User: My target is bacterial osmotically inducible protein C: MMTQRITATWQSNMAFSSDIDGHTVVTDAPESIGGTNSGPSPKKLMMTSLAGCSGIDVAMILGKMRVEVDDFSIEVSGELSDGEPSVYTRMHLRYVFAGKNLPFEKLQRAVQLSQEKYCGVSIMYARIMDISWEIVVKE

My starting nanobody is: EVKLVESGGGLVQPGGSLRLSCAASGSISSIIDMGWYRQTPGKQRDLVADILDSGSANYGDSVKGRFTISRDNTKNTVYLQMNSLKPEDTAVYYCYGLDLNIEDYWGQGTQVTVSS

Backbone model:
């Protein structure tokens, strides 16, 4: 069993700064609710975490499969509940790959492995919301 | 420890055929991608063909239409049928595998020589 720790340190107003493995992340609220928009909204970082975690898996697996892409991005959308607090009830990932003659089935296998086995963020989120994904290939 | 063992290499005349096989042994949970790379002296290993656990195959441009890859998941074995062999196909052929833990494995290589 291993414990991980971060500390979010209040900066001013609604802004908090976290040191994560030597990297600084500032979270804040938008001006519409009294923040200064000095960093991303905390709840949206859940989507960033999902894209990042799965992206690392996919990049690593494709590297091992010798699949070279010209570009790779992950677009995440989240559906919010009506109530208070507003929570994500569904997230959808669009894995966008650019390149010539990309082997679609290898891309799909890499994404499947990330989503089903390796992305801890996706596995955790799938226990409390619907997770879906698709692959888009651009030439 | 996973071990990949190639067989079936040898000397063949241009236009001839060879069948390579590679068996994975050891304590493994699953191999998601298996295949063959080849290397000539002084060059990097080039993809010949690989095949996913789903059966989906991919081929290098220079061998497409001449080589056929297949696998038997129950035996963790991959096969490469090489037809219409050319002198340019002369190389050491290495078996490759990528397991479910994203660890890659390489065989020791088998020599294929296409010479008149």
């Amino acid at each position: 069993m291993m414990t991980q720790r971060i500390t979010a340190t209040w900066q001013s107003n609604m802004a908090f700064s976290s040191d994560i493995d030597g990297h600084t992340v500032v979270t804040d609220a938008p001006e519409s609710i009294g923040g200064t928009n000095s960093g991303p909204s905390p709840k949206k970082l859940m989507m960033t975490s999902l894209a990042g975690c799965s992206g690392i898996d996919v990049a690593m697996i494709l590297g091992k499969m010798r699949v070279e892409v010209d570009d790779f991005s992950i677009e995440v959308s989240g559906e919010l509940s009506d109530g208070e607090p507003s929570v994500y009830t569904r997230m959808h990932l669009r894995y966008v790959f650019a390149g010539k003659n990309l082997p679609f089935e290898k891309l799909q296998r890499a994404v499947q492995l990330s989503q089903e086995k390796y992305c801890g963020v996706s596995i955790m989120y799938a226990r409390i919301m619907d997770i879906s994904w698709e692959i888009v290939v651009k030439e | 420890e996973v071990k990949l063992v190639e067989s079936g290499g040898g000397l063949v005349q241009p236009g001839g055929s060879l069948r390579l096989s590679c068996a994975a042994s050891g304590s493994i949970s699953s191999i998601i991608d298996m295949g063959w790379y080849r290397q000539t002296p002084g060059k990097q290993r080039d993809l010949v063909a690989d095949i996913l656990d789903s059966g989906s195959a991919n081929y290098g441009d220079s061998v497409k239409g001449r080589f056929t890859i297949s696998r038997d998941n129950t035996k963790n074995t991959v096969y490469l049928q090489m037809n219409s062999l050319k002198p340019e196909d002369t190389a050491v052929y290495y078996c490759y595998g990528l397991d479910l833990n994203i660890e890659d494995y390489w065989g020791q290589g088998t020599q294929v020589t296409v010479s008149s």

How does it sit on the target?

Model: Every structure and binding verdict here comes from computation, not measurement. Numbering is sequential along each chain, with no antibody scheme.

The nanobody covers a largely helical, positively charged patch. Its Asp33 in CDR1 and Asp50 in CDR2 form salt bridges with target Lys106, while its Asp53 pairs with target Arg109. CDR3 lies against target Met60, Ile61, Lys64, Met65, Lys117 and Tyr118. This design is the running best to begin with.

User: Does changing binder aspartate 104 to glutamate compromise recognition of the target?

Model: No, predicted recognition is about the same. This CDR3 residue still rests against target Lys64, but the longer acid moves its salt bridge from Lys64 to Arg66, apparently an even trade. The edit is not kept.

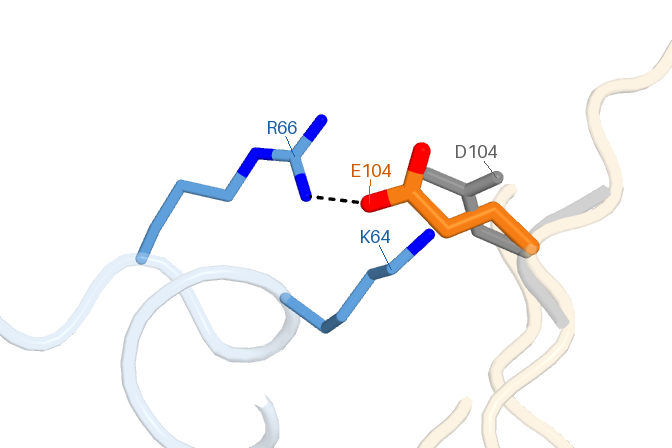
Aspartate 104 to glutamate near target Lys64 and Arg66, with the old side chain gray, the new one orange and target residues blue. In every panel, a dashed line is a polar contact in that particular model; the description keeps to bonds found in a majority of the models.

User: Is leucine 100 to lysine neutral for binding?

Model: No, it's predicted to be detrimental. In CDR3, Leu100 touches target Lys117 and makes a backbone hydrogen bond to target Tyr118. The variant has no reliable pose, possibly because it puts a positive charge beside Lys117.

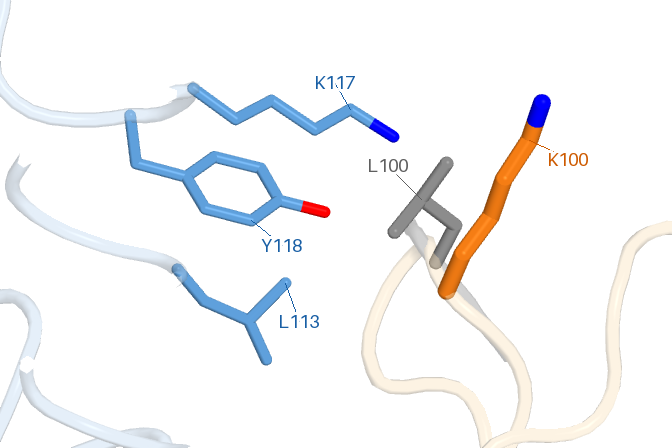
Leucine 100 to lysine, with target Leu113, Lys117 and Tyr118.

User: How does aspartate 104 to tryptophan look?

Model: Poor; predicted binding deteriorates sharply, and the nanobody cannot be placed with confidence. A bulky, uncharged ring cannot reproduce the salt bridge to target Lys64, though size and charge may both matter.

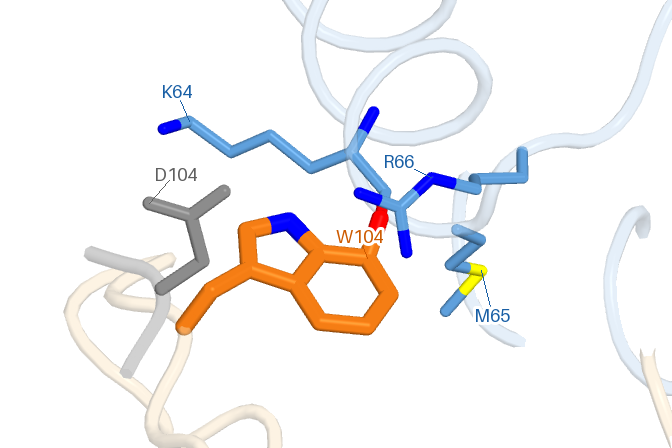
Aspartate 104 to tryptophan, with target Lys64, Met65 and Arg66.

User: Does leucine 98 to glutamate improve affinity?

Model: No, predicted affinity drops steeply. Leu98 in CDR3 nestles against target Lys64 and Met65, whereas glutamate yields no dependable pose. Despite the nearby lysine, this spot probably needs nonpolar contact.

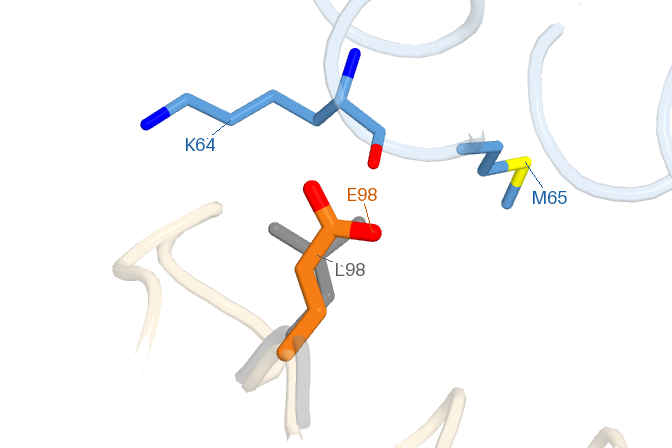
Leucine 98 to glutamate, with target Lys64 and Met65.

User: Is binding lost with leucine 98 to tyrosine?

Model: Yes, modelled binding declines greatly, again without a trustworthy pose. Tyrosine's large, polar-tipped ring may not fit where leucine meets target Lys64 and Met65.

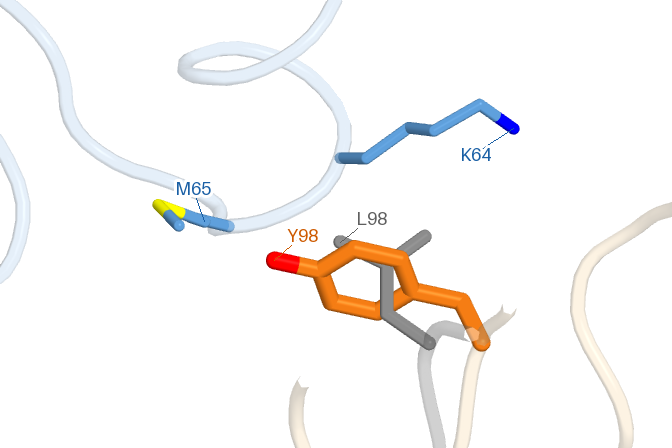
Leucine 98 to tyrosine, with target Lys64 and Met65.

User: Does leucine 100 to methionine compromise recognition?

Model: No, predicted recognition is essentially unaffected. Methionine leans on target Leu113 instead of Lys117, with backbone hydrogen bonds to both Lys117 and Tyr118. Binder Asp104 stops packing against target Lys64. Gains and losses may cancel, and leucine stays.

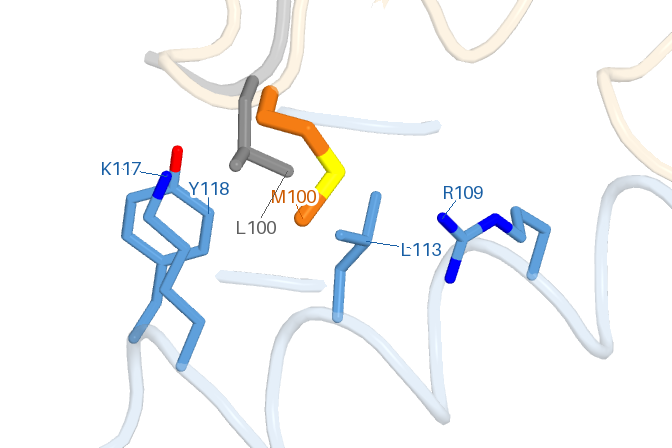
Leucine 100 to methionine, with target Arg109, Leu113, Lys117 and Tyr118.

User: Is isoleucine 102 to tryptophan a neutral edit?

Model: No, it harms predicted binding. Ile102 in CDR3 sits among target Met60, Ile61, Lys64 and Tyr118. Tryptophan leaves the pose uncertain, suggesting that its rigid double ring is too large for that space.

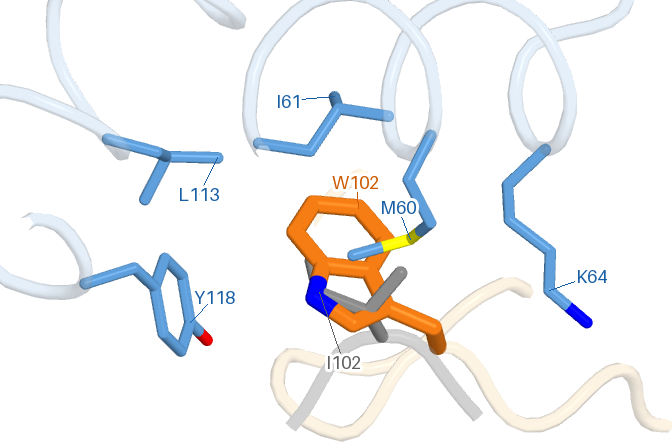
Isoleucine 102 to tryptophan, with target Met60, Ile61, Lys64 and Tyr118.

User: How does leucine 100 to valine look for binding?

Model: Unremarkable, with predicted binding about level. The smaller valine keeps the contact with target Lys117 and the backbone bond to Tyr118, although binder Asp104 loses its packing against target Lys64. The running best is unchanged.

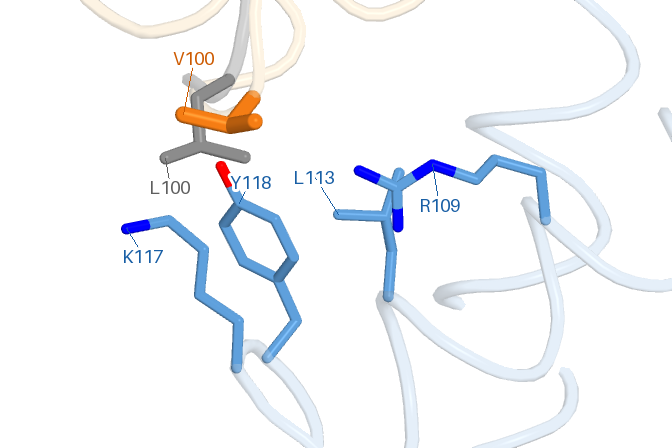
Leucine 100 to valine, with target Arg109, Leu113, Lys117 and Tyr118.

User: Does leucine 100 to glycine improve affinity?

Model: No, computed affinity is steady, so leucine remains. Side-chain packing disappears, but the backbone hydrogen-bonds to target Lys117 as well as Tyr118. The backbone may therefore do much of the work here.

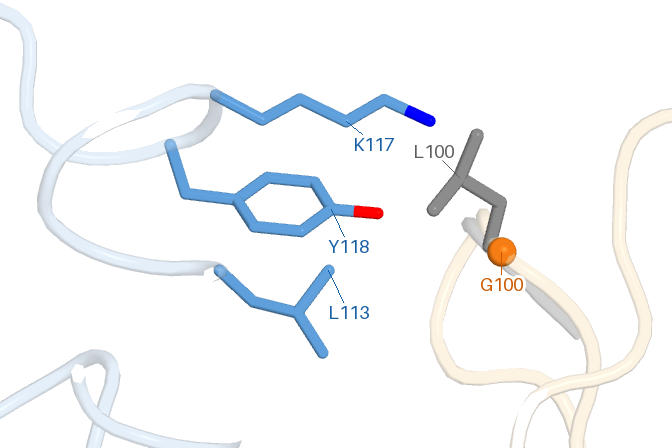
Leucine 100 to glycine, with target Leu113, Lys117 and Tyr118.

User: Is binding lost with leucine 52 to proline?

Model: Yes, predicted binding falls a long way. Leu52 in CDR2 lies across target Glu105, Lys106 and Arg109. Proline gives no reliable pose, perhaps because it removes that packing or distorts the loop.

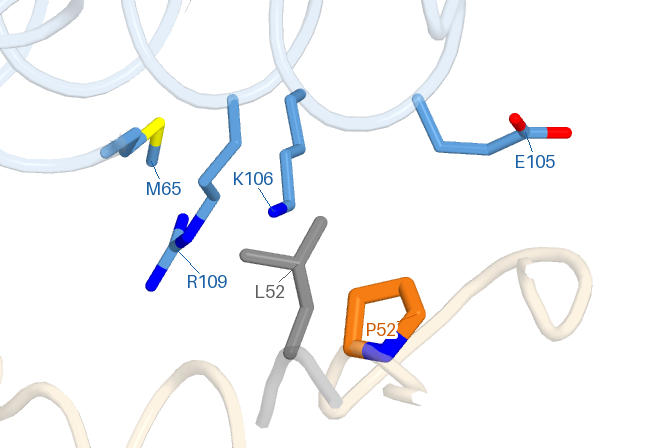
Leucine 52 to proline, with target Met65, Glu105, Lys106 and Arg109.

User: Does leucine 52 to asparagine compromise recognition?

Model: Yes, predicted recognition suffers badly, with no convincing pose. Asparagine is close to leucine in size but polar, which suggests that the carbon stems of those charged target residues prefer a hydrophobic partner.

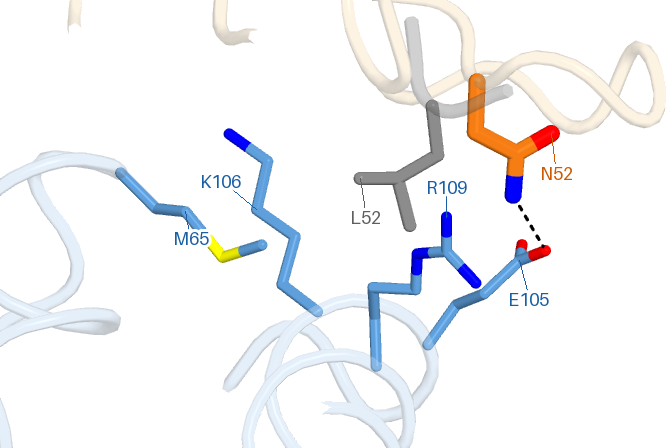
Leucine 52 to asparagine, with target Met65, Glu105, Lys106 and Arg109.

User: Is aspartate 50 to glutamine neutral?

Model: No, it's predicted to be highly detrimental. Asp50 pairs with target Lys106, and the longer, uncharged glutamine leaves the placement unresolved. That salt bridge is probably an anchor.

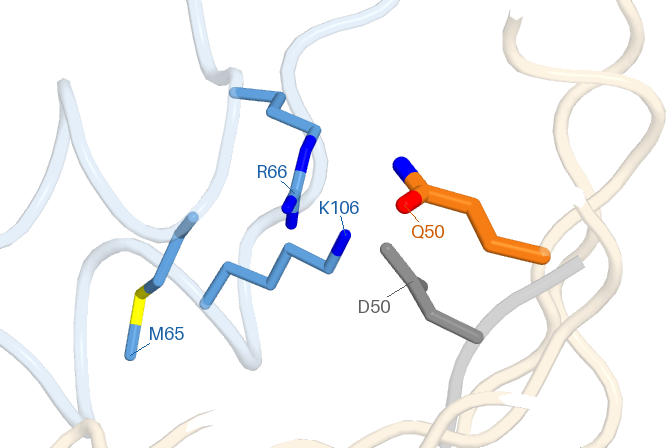
Aspartate 50 to glutamine, with target Met65, Arg66 and Lys106.

User: How does isoleucine 102 to methionine look?

Model: Promising: predicted binding improves, and this variant replaces the start as the running best. Methionine still touches target Met60, Ile61 and Lys64 but leaves Tyr118, and binder Asp104 loses its packing against Lys64. The contacts alone don't explain the gain; a flexible, unbranched chain may simply fit more comfortably.

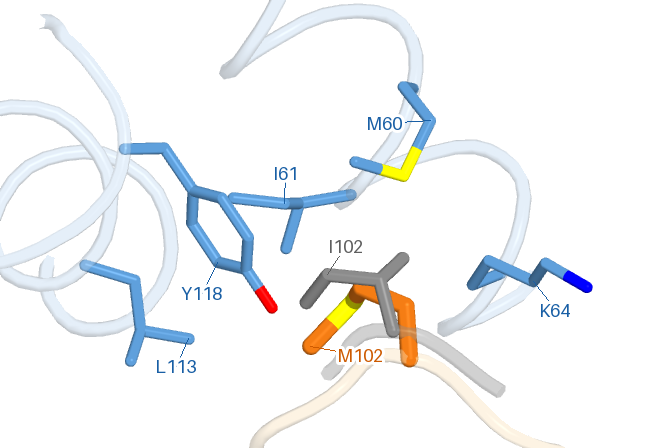
Isoleucine 102 to methionine, with target Met60, Ile61, Lys64 and Tyr118.

User: With Met102 in place, is binding lost on changing leucine 98 to glutamate?

Model: Yes, modelled binding again declines steeply. Leu98 rests on target Lys64 in the running best, and glutamate gives no dependable pose. The apparent need for nonpolar contact persists.

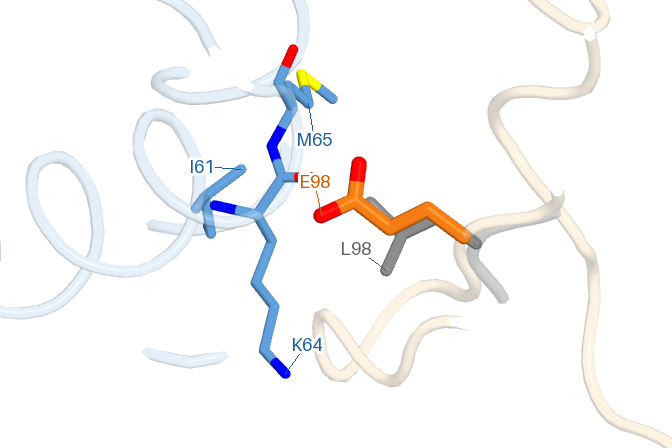
Leucine 98 to glutamate, laid onto the earlier design's pose, with target Ile61, Lys64 and Met65.

User: Does leucine 100 to isoleucine compromise recognition?

Model: No, predicted recognition improves. Isoleucine retains the contact with target Lys117 and the backbone bond to Tyr118, and also reaches target Leu113. That added hydrophobic contact plausibly supplies the gain. Ile100 joins Met102 in the running best.

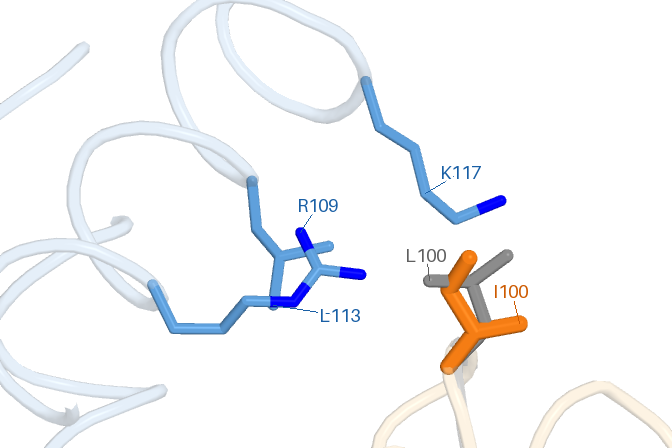
Leucine 100 to isoleucine, with target Arg109, Leu113 and Lys117.

User: Is isoleucine 100 to methionine neutral for binding?

Model: No, it's detrimental in the prediction, so Ile100 stays. Methionine keeps the contacts with target Leu113 and Tyr118, but swaps packing against Lys117 for a backbone hydrogen bond. Methionine roughly matches leucine in the starting design, yet isoleucine sets a higher bar, perhaps by resting on Leu113 and Lys117 together.

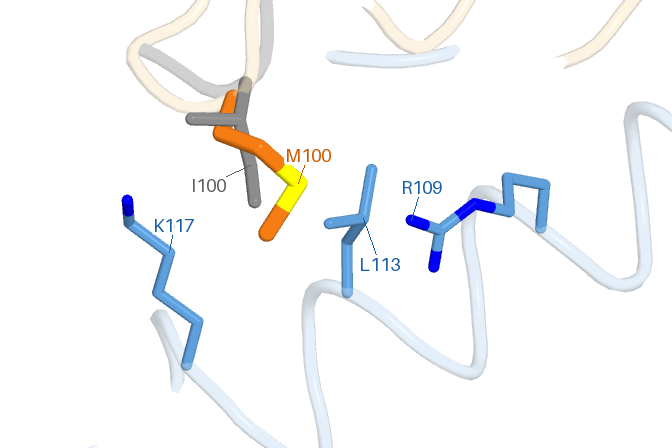
Isoleucine 100 to methionine, with target Arg109, Leu113 and Lys117.

User: Does aspartate 33 to leucine improve affinity?

Model: Yes, predicted affinity improves, and the edit is kept. This CDR1 position gives up its salt bridge to target Lys106 and instead packs against Lys106 and Met65, while binder Leu52 regains contact with target Arg109. Because binder Asp50 still pairs with Lys106, a second acid may be worth less than hydrophobic cover.

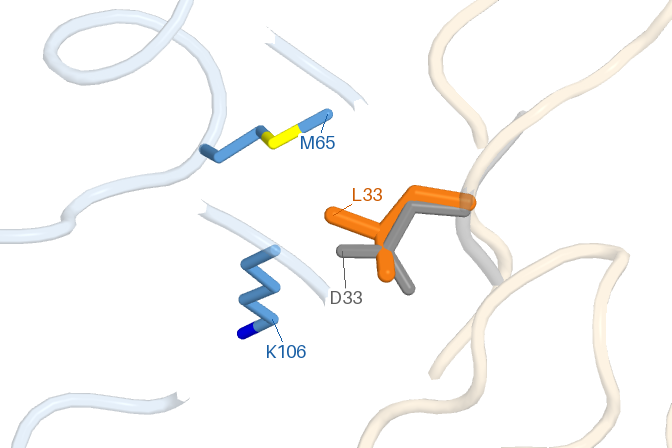
Aspartate 33 to leucine, with target Met65 and Lys106.

User: Which design is best overall?

Model: The best is: EVKLVESGGGLVQPGGSLRLSCAASGSISSIILMGWYRQTPGKQRDLVADILDSGSANYGDSVKGRFTISRDNTKNTVYLQMNSLKPEDTAVYYCYGLDINMEDYWGQGTQVTVSS

It combines isoleucine 102 to methionine, leucine 100 to isoleucine and aspartate 33 to leucine. It is predicted to bind far better than the start, although confidence in its modelled interface is only moderate.

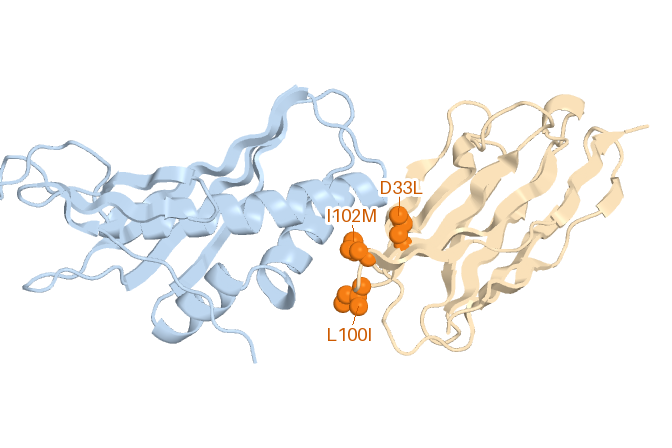
The final complex, with the target pale blue, the binder pale orange and side chains that differ from the start as orange spheres.

User: What does this target want from a binder?

Model: The predictions favor a few well-placed acids amid medium-sized hydrophobic side chains. Binder Asp50 appears essential opposite target Lys106. Binder Asp53 pairs with target Arg109, though no variant tests it, and either acid serves at binder position 104.

For packing, they favor binder Leu33 against target Met65 and Lys106, Leu52 across target Glu105, Lys106 and Arg109, and Leu98 on target Lys64. They also favor flexible Met102 beside target Met60, Ile61 and Lys64, and branched Ile100 spanning target Leu113 and Lys117, with its backbone bonded to target Tyr118.

In the binder, they disfavor large aromatic rings at 98, 102 and 104, glutamate at 98, lysine at the otherwise tolerant 100, proline or asparagine at 52, and glutamine at 50. Although this surface is positively charged, its lysines appear to reward nonpolar contact along their stems as well as an opposite charge at their tips.